# Mutating a nanobody against leucine-responsive regulatory protein

The target was the leucine-responsive regulatory protein from Actinomycetes.

Target sequence: MTDLPKDVRGLDHIDLELLSLLRADGRMPNNALAERVGIAPSTCLTRIRRLREIGAIRGFHADVDPSWIGRPIQAMIAVRIRSDARDGIGKFAESLAGIPAVRDVYFISGNYDFLLHVAAADVDDLRSVITERLSGTRLIAGTETYLIFEHRRGG

Starting nanobody, numbered sequentially along the chain: QVQLVESGGGLVQAGGSLRLSCAASGFTSSNYYMWWYRQAPGKEREWVAAIYVEGGATWYADSVKGRFTISRDNAKNTVYLQMNSLKPEDTAVYYCNVLILGFNRPPESYWGQGTQVTVSA

Predicted complex (target, then binder):
């Protein structure tokens, strides 16, 4: 019994291969992508435009090591919201993403409500982010900090 | 009243070695990091080495990898920085820092007064 290629959310096997190639090298030229997946360059361009339009490709960005821009200290900060403040949690999540040191915000299950990936200039700057930008609000019940000394991107 | 006392600084010729010590007291947490930072005249303070006291894991700035070693003696609550193959560029005031991670609390950061290291050509 031979299975046909399976679609994922309306993406065919060519779309999925384009996503894989671009995830590995976002600057791969369109002609090279088209050749790799076996389609005409004009078709490749149209597929990539649609992948962006539907949100399968969220954008193209440099993967910058924060140590090269003066923020070598990285941490994951777990944040718990006060039980009496949970009605405003969505607005609070938006405000967290606006903090310059915050790289990513995750709304999570369990004993904490958020995980924040932050990058800071030094340990005093990291402490300042937590004490002044996080704990200075009336919404936070507690934080827990995990220093990150190595980060590897997986597949 | 967290106290950090650095010692072991001094004048040394290039290629030489020094061992810095930082004795820490006045806190009860077992979840903390000890750091060495340095600051040369006219420059910003920069981190040099870090150690997680319970696990012994260590990290180094690129400029000192292979030359400096951070270590600990938990019985004495003391952290050491063995500095080998010293260069004039290593001349700075070296500061000890403790970063105490509290459960459900913001971290606490405390600094020592610093110890001068001067490396002559």
């Amino acid at each position: 019994m031979t299975d046909l290629p399976k679609d994922v959310r309306g993406l065919d096997h060519i779309d999925l291969e384009l996503l894989s190639l671009l995830r590995a090298d976002g600057r791969m030229p369109n002609n090279a992508l088209a050749e790799r997946v076996g389609i005409a360059p004009s078709t490749c361009l149209t597929r990539i435009r649609r992948l962006r339009e539907i949100g399968a490709i969220r954008g193209f960005h440099a993967d910058v090591d924060p140590s090269w821009i003066g923020r070598p200290i990285q941490a994951m900060i777990a944040v718990r919201i006060r039980s009496d403040a949970r009605d405003g949690i969505g607005k609070f999540a938006e405000s967290l993403a606006g903090i310059p040191a915050v790289r990513d915000v995750y709304f999570i299950s369990g004993n904490y409500d958020f995980l924040l990936h932050v990058a800071a200039a030094d340990v005093d700057d990291l402490r300042s982010v937590i004490t002044e930008r996080l704990s200075g609000t009336r919404l936070i019940a507690g934080t827990e900090t995990y220093l990150i000394f190595e980060h590897r991107r997986g597949g | 009243q967290v106290q950090l006392v650095e010692s072991g600084g001094g004048l040394v010729q290039a290629g030489g070695s020094l061992r810095l010590s930082c004795a820490a007291s006045g806190f009860t947490s077992s979840n903390y990091y000890m750091w060495w930072y340095r600051q040369a005249p006219g420059k910003e303070r920069e981190w040099v080495a870090a150690i997680y006291v319970e696990g012994g894991a260590t990290w180094y700035a690129d400029s000192v990898k292979g030359r400096f070693t951070i270590s600990r003696d938990n019985a004495k609550n003391t952290v050491y920085l063995q500095m080998n193959s010293l260069k004039p560029e290593d001349t700075a005031v070296y500061y000890c820092n403790v970063l105490i991670l509290g459960f459900n609390r913001p971290p606490e950061s405390y600094w020592g007064q610093g110890t001068q290291v001067t490396v002559s050509a």

All structures and binding outcomes here were computational predictions, and none was measured.

## Round 1: Y to F at position 33, S to R at position 109

This pair scored below the starting design. Originally, Y33 in CDR1 lay against target L147 and F149, and S109 in CDR3 hydrogen-bonded to target D124. Arginine might have paired with that aspartate, but the variant could not be placed reliably, leaving the cause unclear.

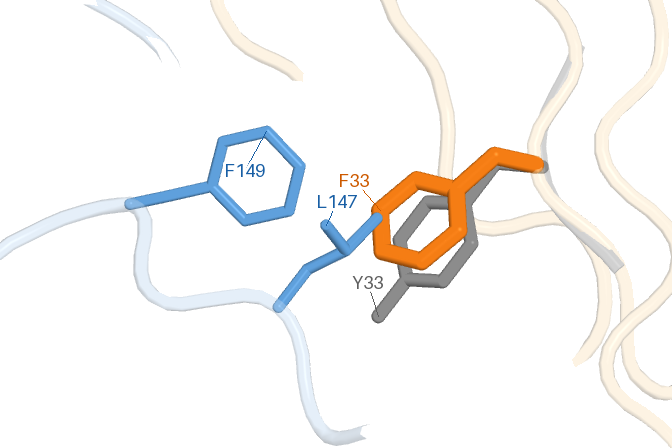
Y to F at position 33, overlaid on the earlier pose, with the old side chain gray, the new one orange and target L147 and F149 blue. Dashes in these pictures mark polar contacts in a single prediction; the discussion ignores those that don't recur across predictions.

## Round 2: Y to F at position 33, N to G at position 104

F33 with G104 also scored below the start. Glycine removed the CDR3 side chain that had hydrogen-bonded to target R80. That may have mattered, but no dependable complex emerged, and neither mutation could be blamed alone.

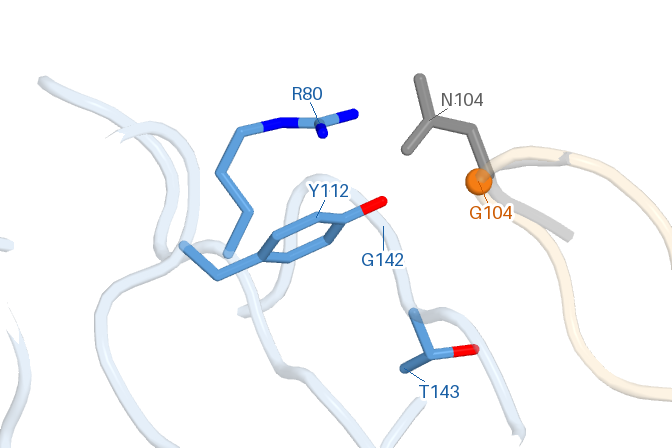
N to G at position 104, with target R80, Y112, G142 and T143.

## Round 3: R to G at position 105, E to D at position 108

These CDR3 mutations scored above the start and were carried forward. Position 105 kept its hydrogen bond to target T143, which ran between backbones and needed no side chain. Where E108 had only grazed target R127, D108 formed a salt bridge. The shorter acid plausibly placed its charge better, though glycine may also have contributed.

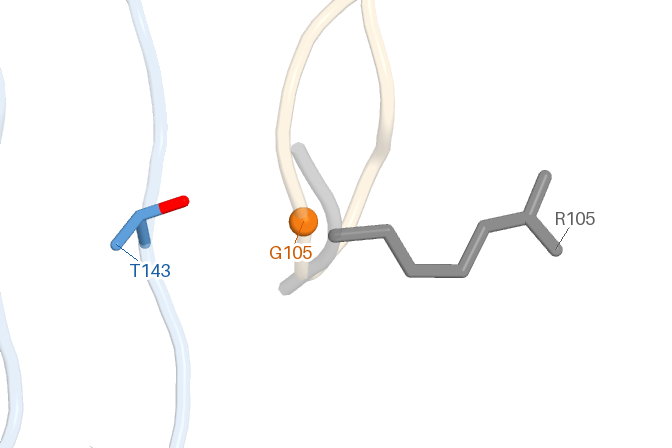
R to G at position 105, beside target T143.

## Round 4: N to Q at position 97, P to W at position 107

The two larger residues scored far below the best design so far. N97 had just brushed target V123, while P107 had rested on target I130 and bonded through its backbone to target R127. Tryptophan may have been too bulky beside that helix, but there was no trustworthy pose to check.

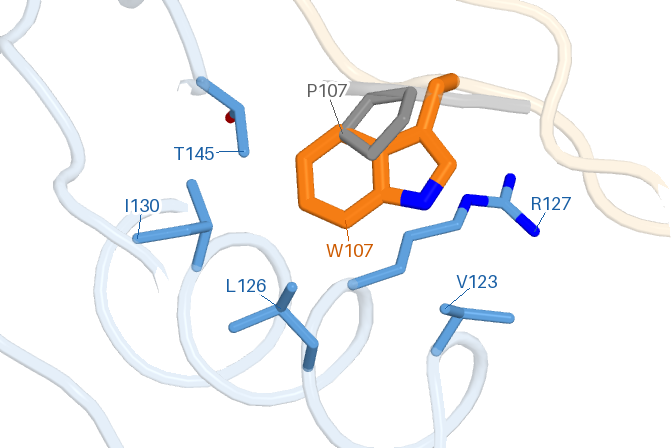
P to W at position 107, among target V123, L126, R127, I130 and T145.

## Round 5: G to P at position 105, S to N at position 109

This variant scored far below the round 3 design and had no convincing placement. G105 had hydrogen-bonded to the backbone of target T143, and S109 to target D124. Proline lacks an amide hydrogen and restricts the backbone, so it could have disrupted the first bond, although asparagine was also a suspect.

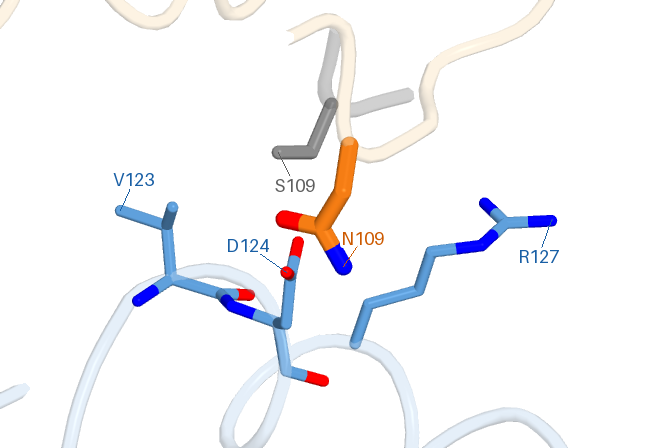
S to N at position 109, overlaid on the earlier pose, with target V123, D124 and R127.

## Round 6: F to M at position 103, S to A at position 109

M103 with A109 scored below the best design so far. Position 103 remained peripheral, skimming target T143 and E144. Alanine traded the hydrogen bond to target D124 for packing against target V123. Elsewhere, binder P107 reached target T145 and binder Y37 left target D122, so no single change clearly explained the drop.

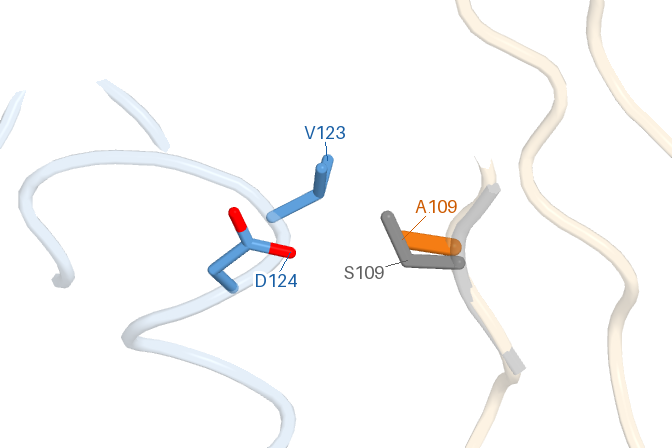
S to A at position 109, beside target V123 and D124.

## Round 7: G to A at position 105, S to Y at position 109

Together these scored far below the round 3 design. Without a reliable complex, the fate of their hydrogen bonds to target T143 and D124 was unknown. An aromatic ring replacing the small serine might have crowded the target helix.

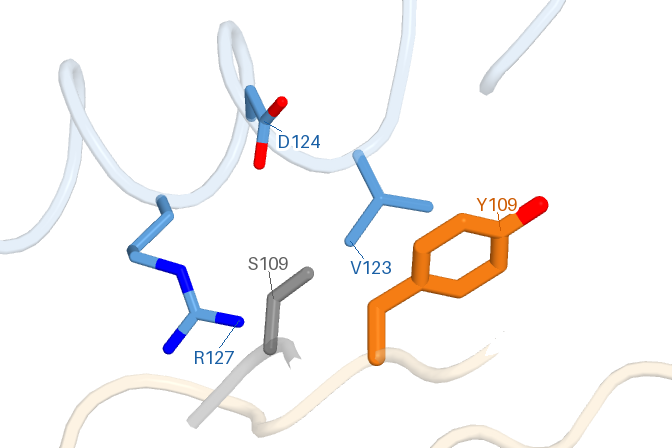
S to Y at position 109, with target V123, D124 and R127.

## Round 8: G to Q at position 105, D to H at position 108

The pair scored about level with the best design so far and was not kept. Q105 preserved the backbone bond to target T143, so that bond tolerated a sizeable side chain. H108 replaced the salt bridge to target R127 with a hydrogen bond and packing. Binder Y37 lost its hold on target V123, perhaps offset by new contacts from binder N104 and P107 to target E144 and T145, respectively.

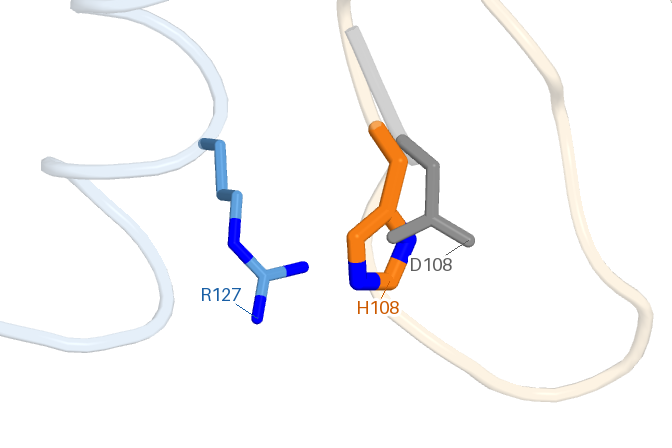
D to H at position 108, beside target R127.

## Round 9: Y to F at position 33, A to S at position 50

F33 with S50 scored far below the round 3 design. Both Y33 and A50, in CDR2, had lain against target F149. A serine hydroxyl may have suited that nonpolar ring poorly, but the pose was too uncertain to say.

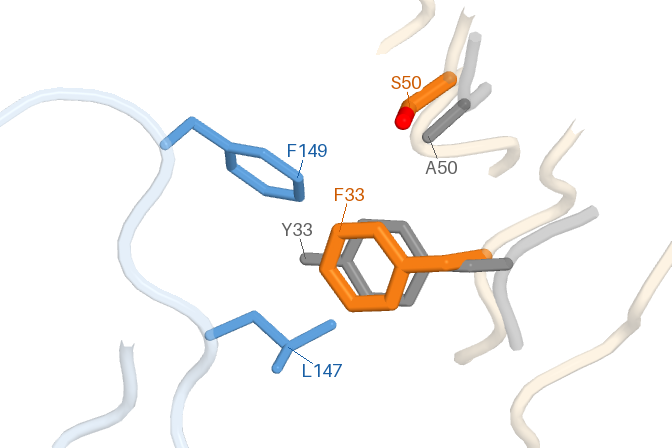
Y to F at position 33 and A to S at position 50, with target L147 and F149.

## Round 10: Y to S at position 32, N to V at position 97

This combination scored above the best design so far and replaced it. Position 32 in CDR1 made no consistent target contact before or after, and position 97 still only brushed target V123. The gains appeared elsewhere: framework R45 added a salt bridge to target D122, and binder L101 settled onto target T145 and L147. That suggested an indirect effect, perhaps on loop shape.

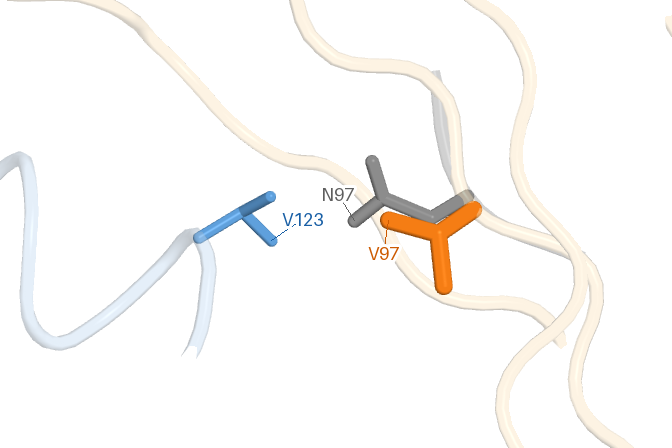
N to V at position 97, near target V123.

## Round 11: L to T at position 99, F to K at position 103

The more polar pair scored above the round 10 design, and both mutations stayed. L99 had packed against target V123 and L147, whereas T99 scarcely reached V123. K103 stayed at the rim, near target Y112, T143 and E144. Binder W35 gained contact with target L147, possibly using space leucine had vacated. The improvement came even though binder S109 lost its hydrogen bond to target D124.

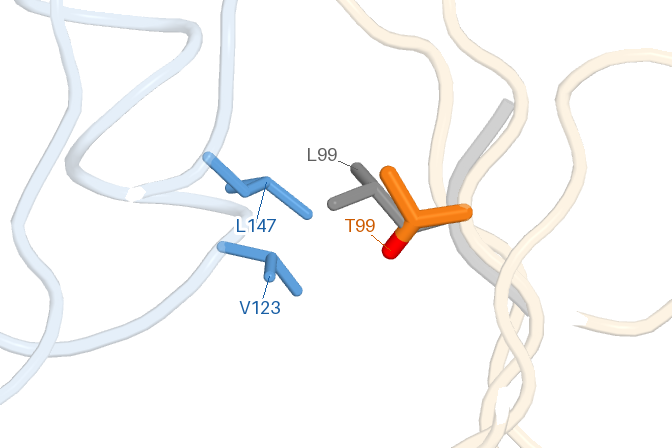
L to T at position 99, with target V123 and L147.

## Round 12: T to L at position 99, G to R at position 105

Restoring these starting residues scored far below the round 11 design. L99 regained target V123 and L147 while binder W35 lost L147, consistent with competition for that surface. R105 kept the backbone bond to target T143, and binder N104 and S109 even gained hydrogen bonds. The contacts did not explain so large a fall.

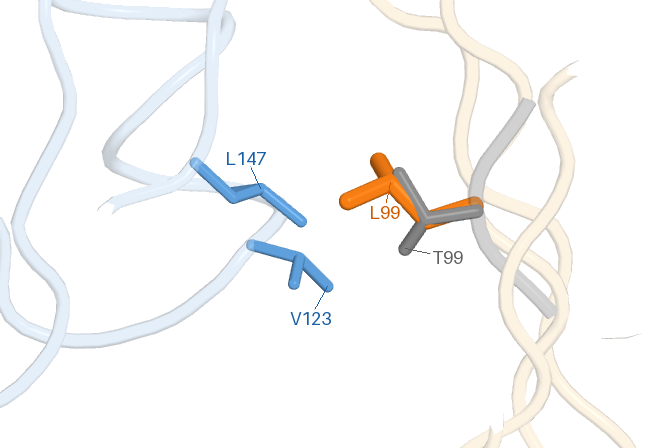
T to L at position 99, with target V123 and L147.

## Round 13: P to I at position 107, D to E at position 108

I107 with E108 scored below the best design so far. Isoleucine still engaged target L126 and R127 but lost proline's packing against target I130 and T145. Glutamate gave up the salt bridge to target R127, mirroring round 3 and suggesting that length mattered as well as charge.

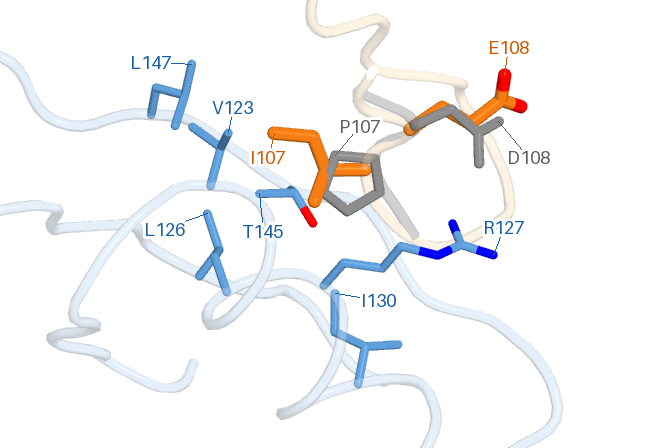
P to I at position 107 and D to E at position 108, with target L126, R127, I130 and T145.

## Round 14: Y to F at position 33, N to D at position 104

This variant scored on a par with the round 11 design, which was retained. F33 kept tyrosine's packing against target L147 and F149, so the hydroxyl appeared dispensable here. D104 turned the hydrogen bond to target R80 into a salt bridge, with no net benefit for the pair.

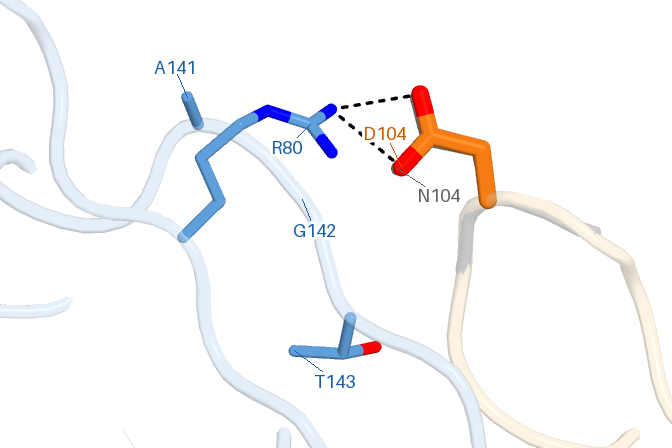
N to D at position 104, with target R80, A141, G142 and T143.

## Round 15: P to A at position 107, S to A at position 109

The two alanines scored far below the best design so far. A107 kept target T145 but lost the packing against target L126 and I130 and the backbone bond to R127. A109 touched target V123 just as serine had. The contacts pointed toward the missing proline ring, although that mutation was not tested alone.

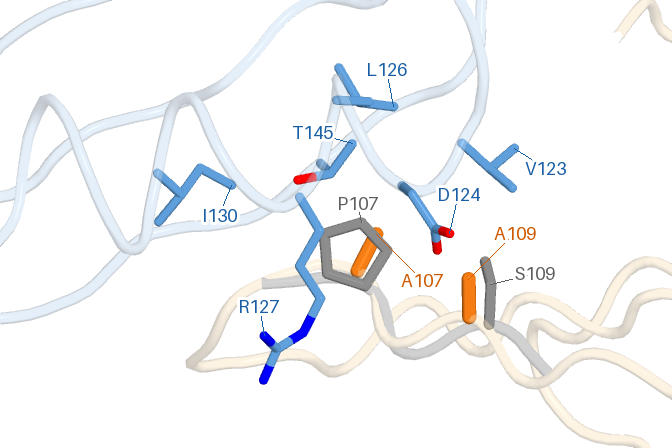
P to A at position 107 and S to A at position 109, with target V123, D124, L126, R127, I130 and T145.

## Round 16: Y to L at position 33, K to N at position 103

With L33 and N103, the nanobody scored far below the round 11 design. Leucine held target L147 but lost F149, and binder W35 lost both. N103 merely skimmed target E144. New contacts, including binder Y52 against target L147, did not compensate, suggesting that an aromatic ring at 33 helped organize this patch.

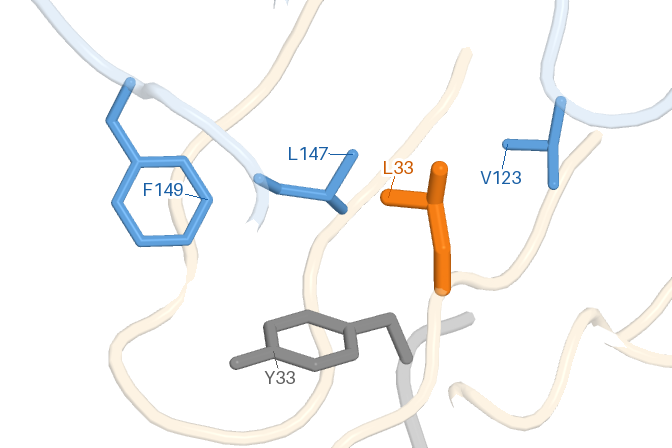
Y to L at position 33, with target V123, L147 and F149.

## The final design and what the predictions favored

The round 11 design was best overall, scoring far above the start with a moderately confident predicted interface. It carried G105 and D108 from round 3, S32 and V97 from round 10, and T99 and K103 from round 11.

Final sequence: QVQLVESGGGLVQAGGSLRLSCAASGFTSSNSYMWWYRQAPGKEREWVAAIYVEGGATWYADSVKGRFTISRDNAKNTVYLQMNSLKPEDTAVYYCVVTILGKNGPPDSYWGQGTQVTVSA

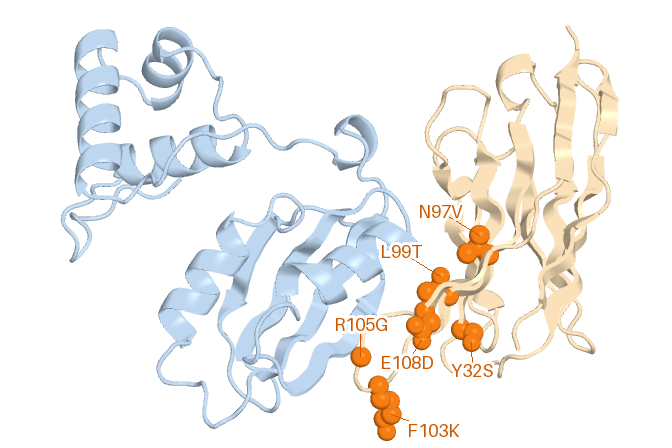
The final complex, with the target pale blue, the binder pale orange and the mutated side chains as orange spheres.

The predictions favored an aromatic binder face of Y33, W35, W47 and W59, together with the small A50, over target P72, I73, L147 and F149. Binder L101 extended that nonpolar cover to target T145. Framework Y37 and W111 supplied packing and hydrogen bonds around target V123 and D124, while binder R45 offered a positive charge to target D122 and D124.

In CDR3, they favored a small residue at 99, a hydrogen-bond acceptor at 104 for target R80, and a backbone at 105 able to pair with target T143. Prolines at 106 and 107 fitted against the target helix around I130, and aspartate at 108 paired with target R127.

Variants fared worse when they lost the ring at 33, replaced P107, enlarged or trimmed S109, or introduced serine at 50 or proline at 105. Because mutations always came in pairs, each of these cautions remained an inference about predicted binding.